Designing an antibody Fv against TatB

The target is the bacterial preprotein translocase subunit TatB.

Target sequence: MVTIDARGLSCPIPVLKTKQAVKNKEKDLEIISDNNASMENILKYLRAEGYNFAVTEVEDDYIIKAKG

Starting heavy (HC, VH) and light (LC, VL) chains, each numbered sequentially: VH: QVQLVQSGSELKKPGASVKVSCKASEYTFTSYGINWVKQAPGQGFEWMGWINRRTGKPTYAQGFTGRFVFSLDTSVSTAYLQISSLKAEDTATYYCANEDFFGLDYWGQGTTVTVSS VL: DVVMTQTPPSLPVNPGEPASISCRSSQSNSKNIRYIFIHWYLQKPGQSPQLLIYKESNRDSGVPDRFSGSGSGTDFTLKISWVEAEDVGVYFCSQTYGLYDTFGGGTKLEIK

In silico complex, binder last:
Amino acid sequence: MVTIDARGLSCPIPVLKTKQAVKNKEKDLEIISDNNASMENILKYLRAEGYNFAVTEVEDDYIIKAKG
Amino acid sequence: QVQLVQSGSELKKPGASVKVSCKASEYTFTSYGINWVKQAPGQGFEWMGWINRRTGKPTYAQGFTGRFVFSLDTSVSTAYLQISSLKAEDTATYYCANEDFFGLDYWGQGTTVTVSS
Amino acid sequence: DVVMTQTPPSLPVNPGEPASISCRSSQSNSKNIRYIFIHWYLQKPGQSPQLLIYKESNRDSGVPDRFSGSGSGTDFTLKISWVEAEDVGVYFCSQTYGLYDTFGGGTKLEIK
Repeated sequence: MVTIDARGLSCPIPVLKTKQAVKNKEKDLEIISDNNASMENILKYLRAEGYNFAVTEVEDDYIIKAKG
Repeated sequence: QVQLVQSGSELKKPGASVKVSCKASEYTFTSYGINWVKQAPGQGFEWMGWINRRTGKPTYAQGFTGRFVFSLDTSVSTAYLQISSLKAEDTATYYCANEDFFGLDYWGQGTTVTVSS
Repeated sequence: DVVMTQTPPSLPVNPGEPASISCRSSQSNSKNIRYIFIHWYLQKPGQSPQLLIYKESNRDSGVPDRFSGSGSGTDFTLKISWVEAEDVGVYFCSQTYGLYDTFGGGTKLEIK
């Protein structure tokens, strides 16, 4: 499993880091986001690439767990 | 503007097969794919699943993992639903619908498949 | 499996009255519900379904502002501030979670 900490990063960096992991053929991803817009853009990308996912909110962060 | 045009309605006998087509009128096949939805007479909708346009990978809802096959022919912007070993309970109108992350925004006109002896 | 429970199954209303339709998700983890997407559809008599509301509260293009969507967690509501004759048909909610969608059972709205 690969963990991507995208907190404090501005658009489009959180999605670009997610794209890189997908291009590297990582099947199990965890992405940590600190805002709704980045989280939704990551989910949009993951769905387009055929990854299933679940999101958990922990305090003010979003934890995205995805499987390809 | 995406428009989905489905093949004509069909009358079939039990045990036969049917293949429903769903053609996009423009080359903009959706970013995500085509969903298939079943509506039996007088009933609500059952989401059957979808086929991802980018990967070609189908996802089937539970209950639709056997006799149902989704496929794509991107050269003609057409998605297909094939149902084998038809049963009476397969009598329904089948819709294809476009998905771009914000719900099923464009729907085909529906294809009625009637299965009777 | 995720189940969408939609109520009521039938909704007779007088013209000009408000109407309200509810959907409840069977998700066991309430935090996951925040990032499911709830959509609402209308199938008018003899027509294909049409999208009314996407992502809980956003009206699709051309949908009158008397339609509104709301809700969070597991409970979601479509409201019609007043019903017109053209609103008759069957209303469906849907839930998108990951790669999967689930429809509610539908609500047939009729004029009394």

All structures and binding outcomes here are predictions from computer models, not measurements.

1. What follows from HC Y32->S + LC D101->G? HC Y32 rests against target K44 and A48, while LC D101 grazes target R47. Prediction: Affinity is about unchanged, so the starting design stays the parent sequence, on which each trial builds. Neither new residue holds a contact. HC F102 takes over from HC F101 against target R47, which may compensate.

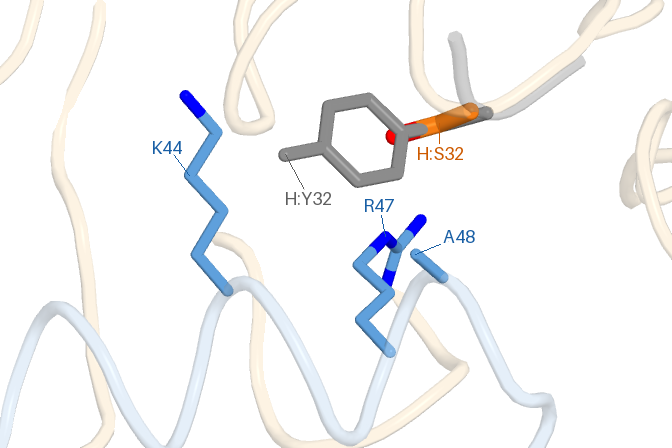
HC Y32->S near target K44, R47 and A48, with the old side chain gray, the new one orange and the target blue. Throughout, dashed lines are the polar contacts of just the one model drawn; the text counts only contacts that most of the models share.

2. How does HC Y32->K + LC G98->N fare? HC Y32 touches target K44 and A48, and the backbone of LC G98 hydrogen-bonds to target R47. Prediction: The variant is a far poorer predicted binder and is dropped. It has no reliable bound model, though a lysine near target K44 and R47 could plausibly be repelled.

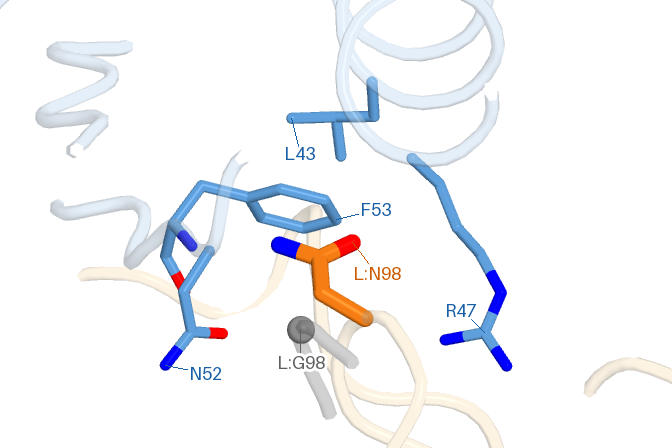
LC G98->N overlaid on the parent pose, near target L43, R47, N52 and F53.

3. What about HC E99->Y + LC Y35->R + LC T96->V + LC G98->L? HC E99 forms a salt bridge with target R47, which LC T96 brushes and LC G98 hydrogen-bonds. LC Y35 lies against target M39, V55 and Y62. Prediction: Predicted affinity is much lower, and the parent sequence stands. The placement is uncertain; removing the salt bridge and putting a charge on a hydrophobic patch are both possible causes.

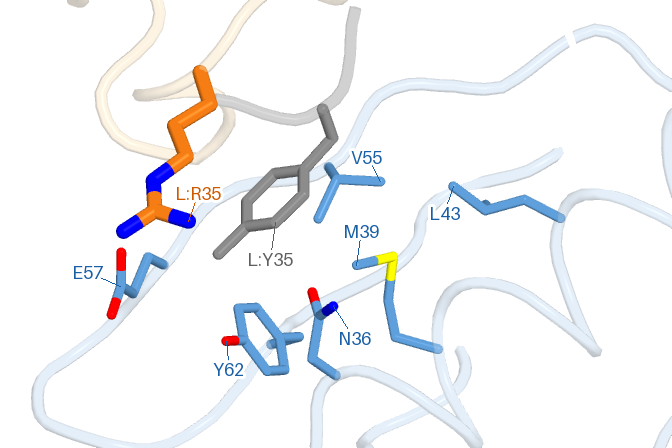
LC Y35->R overlaid on the parent pose, near target M39, V55 and Y62.

4. What does HC F101->D + LC G98->S do? HC F101 covers target L43, K44 and R47, while LC G98 offers only its backbone bond to target R47. Prediction: The variant is predicted to bind about as well and is not kept. LC S98 retains that bond and adds hydrogen bonds to target N52 and the F53 backbone, but HC D101 only grazes target K44. HC N52 and LC L99 each lose a hydrogen bond, so gains and losses may cancel.

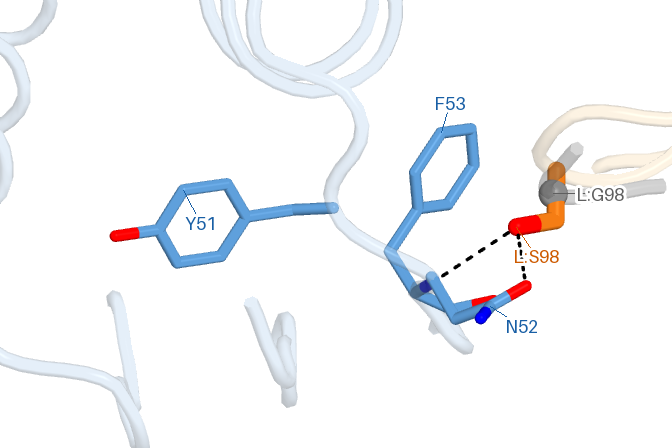
LC G98->S beside target Y51, N52 and F53.

5. What is the effect of HC N52->M + LC Y35->R + LC F37->L? HC N52 hydrogen-bonds to the backbone of target R47 and A48. LC Y35 meets target M39, V55 and Y62, and LC F37 meets target E40. Prediction: The set is expected to reduce affinity and is discarded. No dependable pose emerges, but methionine cannot reproduce asparagine's hydrogen bonds, and two aromatic surfaces are gone.

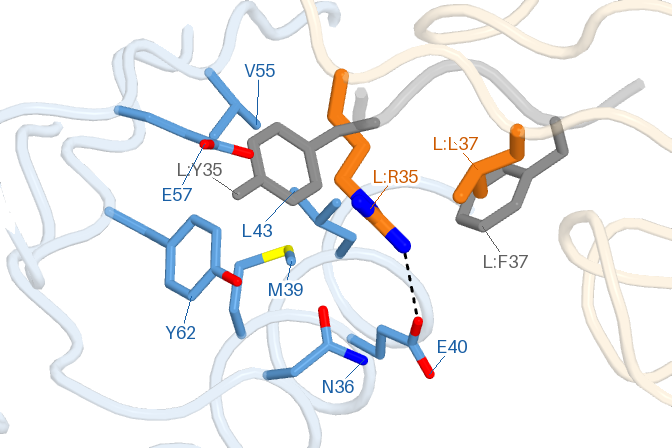
LC Y35->R + LC F37->L near target M39, E40, L43, V55 and Y62.

6. How does LC K55->R + LC L99->I compare? LC K55 pairs with target E40. LC L99 nestles against target R47, G50, Y51 and N52, with a backbone bond to the last. Prediction: The pair is predicted to bind more weakly, leaving the parent sequence in place. The binding geometry is unresolved. Since charge and hydrophobicity are conserved, side-chain shape may matter at one or both sites.

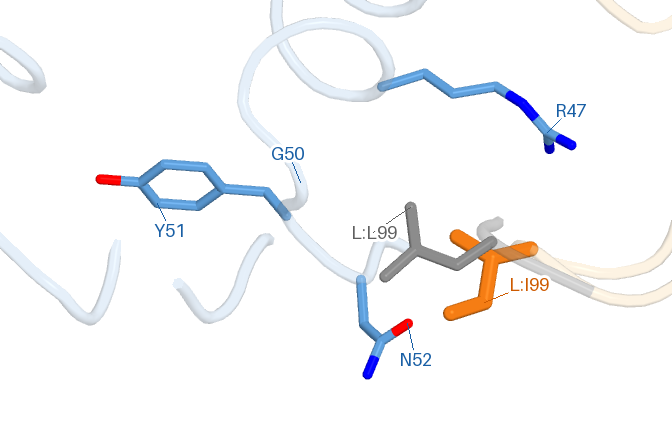
LC L99->I beside target R47, G50, Y51 and N52.

7. What comes of HC E99->I + LC Y35->F + LC T96->L? HC E99 makes the salt bridge to target R47, LC T96 skims that arginine, and LC Y35 contacts target M39, V55 and Y62. Prediction: This is a poorer predicted binder and is set aside. Without a trustworthy pose, the lost acid is only a suspect, since two hydroxyls disappear with it.

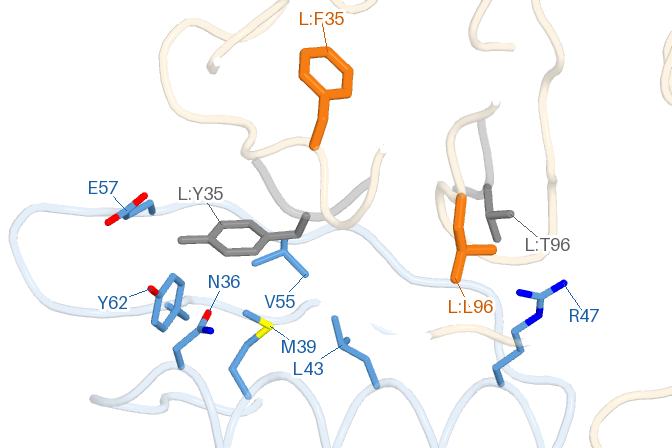
LC Y35->F + LC T96->L near target M39, R47, V55 and Y62.

8. What happens with HC W50->E + LC K31->H? HC W50 leans on target R47, and LC K31 has no lasting contact. Prediction: Predicted affinity hardly moves, and neither replacement is kept. HC E50 forms no steady contact, and LC H31 just reaches target T56. HC Y32 now meets target R47, perhaps making up for the tryptophan.

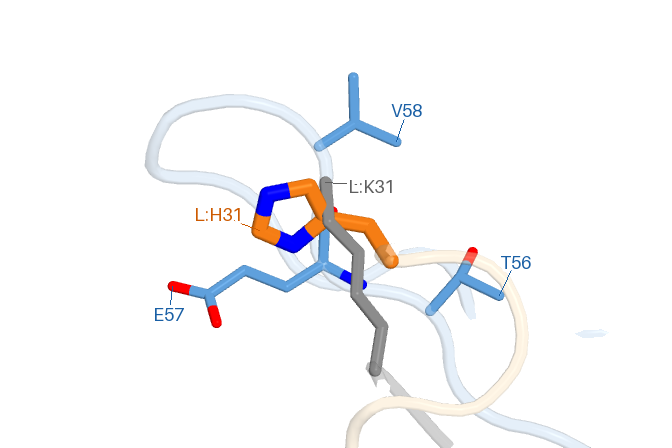
LC K31->H near target T56, E57 and V58.

9. How does HC G33->L + HC K57->I + LC I33->V + LC G98->S fare? Neither HC G33 nor LC I33 holds the target. HC K57 brushes target G50, and LC G98 bonds to target R47 through its backbone. Prediction: The variant is predicted to bind more tightly and becomes the parent sequence. HC L33 settles against target R47 and A48, and LC S98 again adds bonds to target N52 and F53; HC I57 and LC V33 make no steady contact. Target K44 gains a salt bridge from HC D100 and a hydrogen bond from HC T30, though a few other contacts lapse. Filling space beside the target helix while bonding to its neighboring strand may help, but no replacement is isolated.

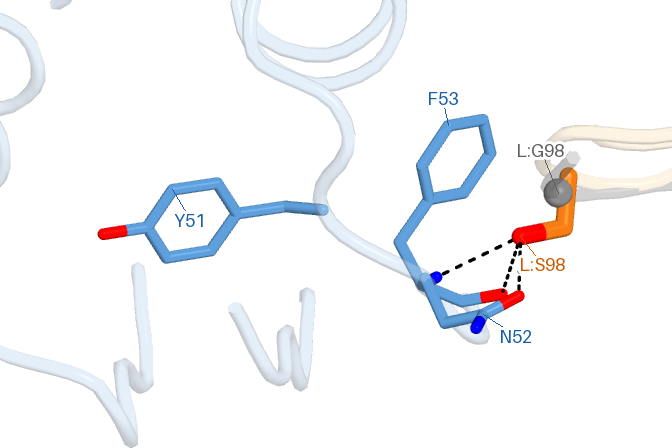
LC G98->S with target Y51, N52 and F53.

10. What does HC W50->E + LC N32->R do? HC W50 sits against target R47, while LC N32 has no stable contact. Prediction: The pair is expected to reduce affinity sharply and is dropped. No convincing complex is modeled. HC E50 was tolerated in trial 8, so the arginine or the altered parent sequence may be responsible.

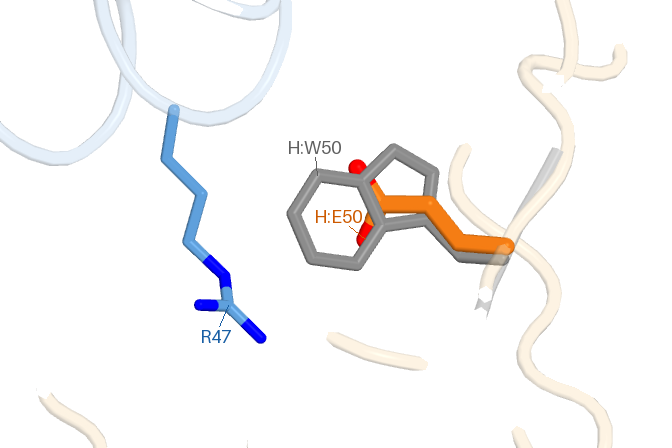
HC W50->E overlaid on the parent pose, beside target R47.

11. What follows from HC T28->I + HC F101->D? HC T28 has no steady contact, and HC F101 now rests only on target K44. Prediction: Predicted affinity is higher, and both replacements enter the parent sequence. HC I28 engages nothing, HC D101 lies near the like-charged target E40, and the bonds from HC T30 and D100 to target K44 vanish. These contacts do not explain the gain.

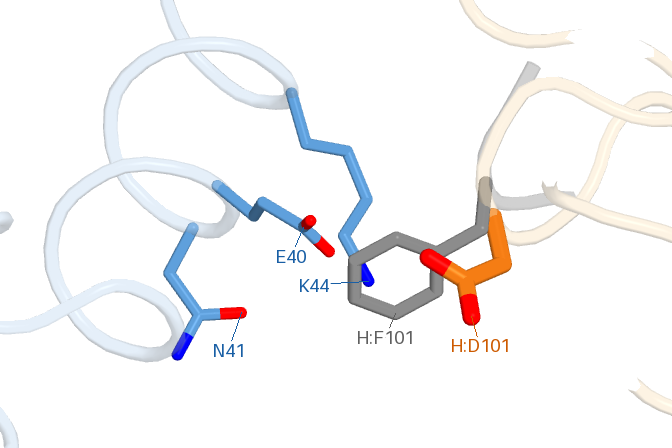
HC F101->D near target E40, N41 and K44.

12. What about HC D101->S + LC F37->W + LC S98->T + LC L99->Q? HC D101 is near target E40, and LC F37 touches target E40 and L43. LC S98 bonds to target R47, N52 and F53, while LC L99 lies along target R47 and G50 to N52. Prediction: The variant is predicted to bind worse and is not retained. HC S101 makes no contact, and LC W37 meets target L43, F53 and V55. LC T98 keeps only the hydrogen bond to target N52, and LC Q99 trades most of leucine's packing for bonds to the target R47 and Y51 backbone. A looser fit of this LC loop is a plausible cause.

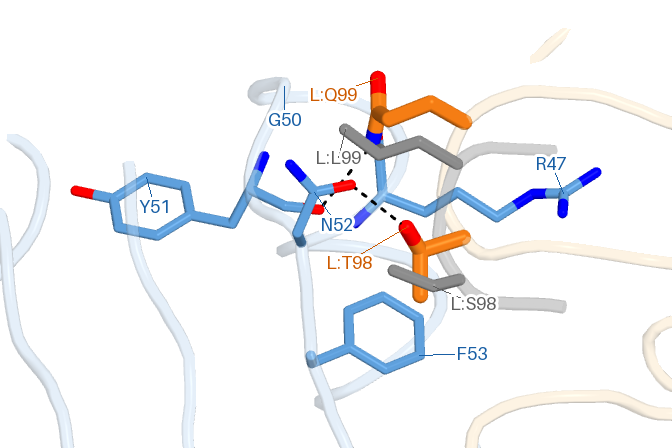
LC S98->T + LC L99->Q beside target R47 and G50 to F53.

13. What is the effect of HC L33->K + HC D101->M + LC Y97->F + LC L99->F? HC L33 touches target A48, HC D101 neighbors target E40, and LC Y97 skims target F53. LC L99 fits against target R47 and G50 to N52. Prediction: Predicted affinity is far lower, so the parent sequence remains. The pose is unreliable, but lysine near target R47 may be repelled, and phenylalanine may crowd the leucine's site.

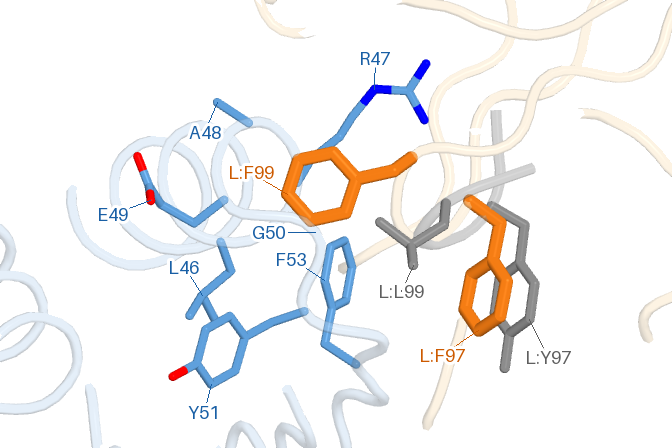
LC L99->F + LC Y97->F overlaid on the parent pose, near target R47, G50, Y51 and F53.

14. How does HC P58->R + LC N32->S + LC D101->T compare? HC P58 has no lasting contact, LC N32 brushes target V55 and T56, and LC D101 now forms a salt bridge with target R47. Prediction: The variant is a better predicted binder and becomes the parent sequence. HC R58 makes no steady contact, LC S32 brushes the same residues, and LC T101 gives up the salt bridge. HC I57 newly rests on target E49, perhaps through a loop adjustment, but the contacts leave the gain largely unexplained.

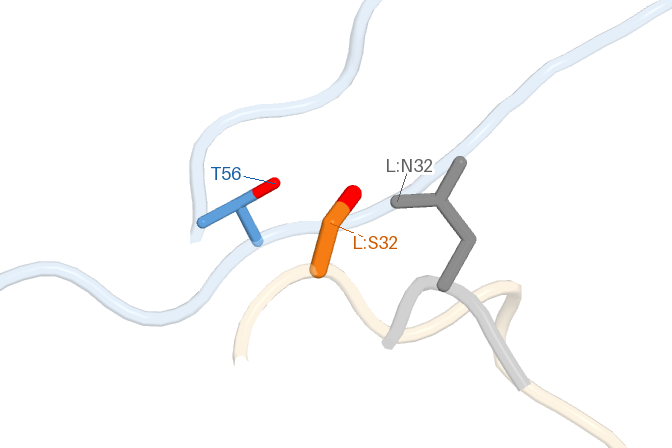
LC N32->S near target T56, with the earlier binder overlaid on the new pose.

15. What comes of HC L33->Y + HC E99->Q + LC Y35->V + LC L99->I? HC L33 touches target R47 and A48, and HC E99 pairs with target R47. LC Y35 bonds to target N36 and covers M39 and V55, while LC L99 contacts target R47 and G50 to N52. Prediction: The variant is predicted to bind much more weakly and is discarded. With no credible pose and four contact residues changed together, neither the lost charge nor the altered shapes can be singled out.

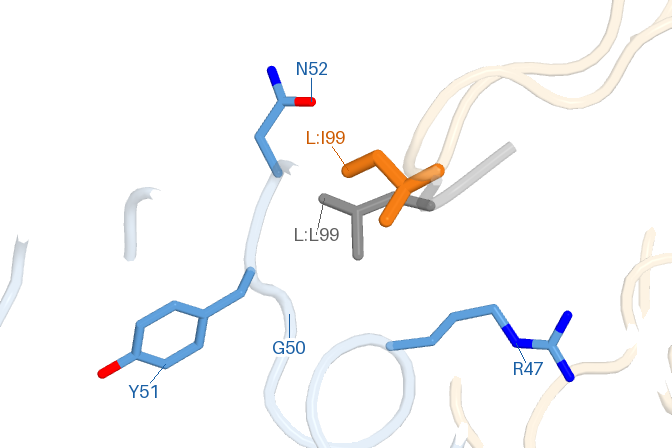
LC L99->I near target R47, G50, Y51 and N52.

16. What happens with HC F102->Y + LC L99->P? HC F102 spans target L43, K44 and R47. LC L99 bonds to target R47 through its backbone and lies against it and target G50 to N52. Prediction: The pair is expected to reduce affinity greatly and is not kept. HC Y102 retains only target R47, LC P99 retains only target G50 and N52, and LC S98 loses its bond to target N52. Proline lacks a backbone NH and may distort the loop, while tyrosine's hydroxyl may suit target L43 poorly.

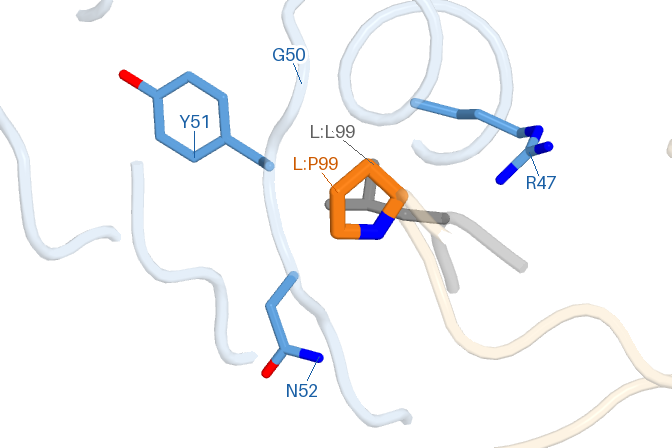
LC L99->P beside target R47, G50, Y51 and N52.

17. What does HC L33->A + LC Y35->S + LC T96->D do? HC L33 meets target R47 and A48, LC Y35 engages target N36, M39 and V55, and LC T96 grazes target R47. Prediction: This is a much poorer predicted binder, and the parent sequence stands. HC A33 and LC S35 lose hold of the target, while LC D96 gains a backbone bond to target R47. The antibody shifts, picking up target E57 and Y62, probably because the smaller side chains no longer brace the earlier pose.

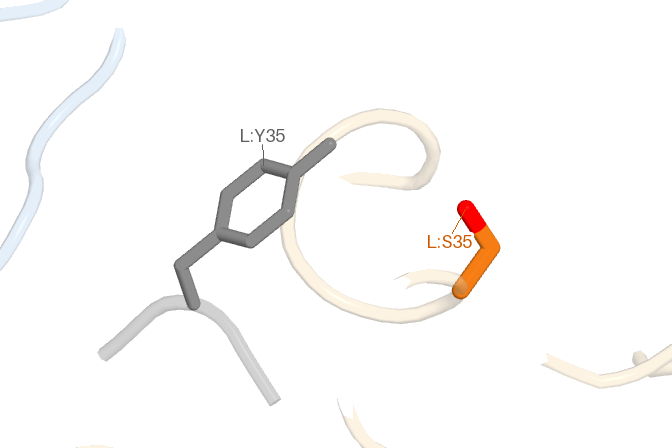
LC Y35->S with the earlier binder overlaid on the new pose, and no target residue close enough to draw.

18. How does HC E99->Q + LC R34->W fare? HC E99 forms its salt bridge with target R47, and LC R34 lightly touches target A54 and V55. Prediction: The variant is predicted to bind far worse and is dropped. Its placement is uncertain. Glutamine has glutamate's shape without its charge, which points to the salt bridge, although the bulky tryptophan could also be responsible.

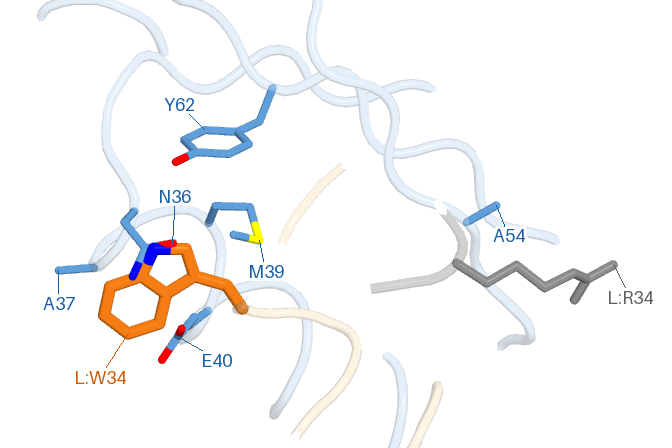
LC R34->W overlaid on the parent pose, near target N36, M39, A54 and Y62.

The best design comes from trial 14 and also carries the replacements from trials 9 and 11. It has a confidently modeled interface and is predicted to bind far better than the start.

Final sequence: VH: QVQLVQSGSELKKPGASVKVSCKASEYIFTSYLINWVKQAPGQGFEWMGWINRRTGIRTYAQGFTGRFVFSLDTSVSTAYLQISSLKAEDTATYYCANEDDFGLDYWGQGTTVTVSS VL: DVVMTQTPPSLPVNPGEPASISCRSSQSNSKSVRYIFIHWYLQKPGQSPQLLIYKESNRDSGVPDRFSGSGSGTDFTLKISWVEAEDVGVYFCSQTYSLYTTFGGGTKLEIK

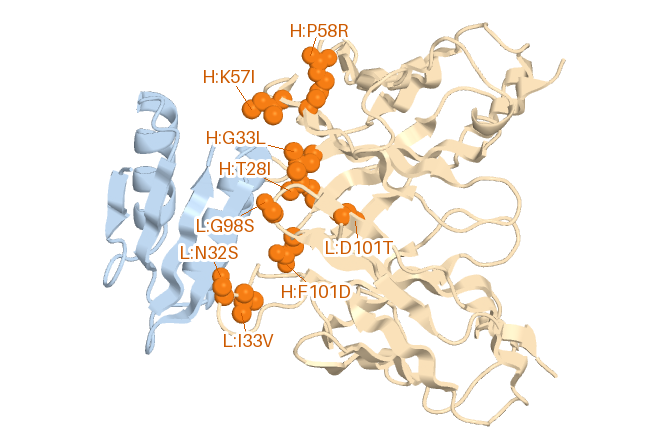
The whole final complex, with the target pale blue, the binder pale orange and side chains that differ from the start as orange spheres.

The predictions favor a binder that surrounds target R47, with an acid at HC 99 and hydrophobic packing from HC L33, HC W50, HC F102 and LC L99. Along the adjacent target strand, they favor a small hydrogen-bonding serine at LC 98 facing N52 and F53. Aromatic LC Y35 covers target M39 and V55 and bonds to N36, while LC F37 covers target E40 and L43. HC N52 bonds to the target A48 backbone, and in the final model LC K55 and HC D101 complement the charges of target E40 and K44, respectively.

The predictions argue against removing the HC E99 charge, replacing HC L33, LC Y35 or LC L99, or going larger than serine at LC 98. Every variant doing so has lower predicted affinity, even with conservative replacements. Each also carries other changes, so these warnings rest on recurring patterns rather than isolated effects.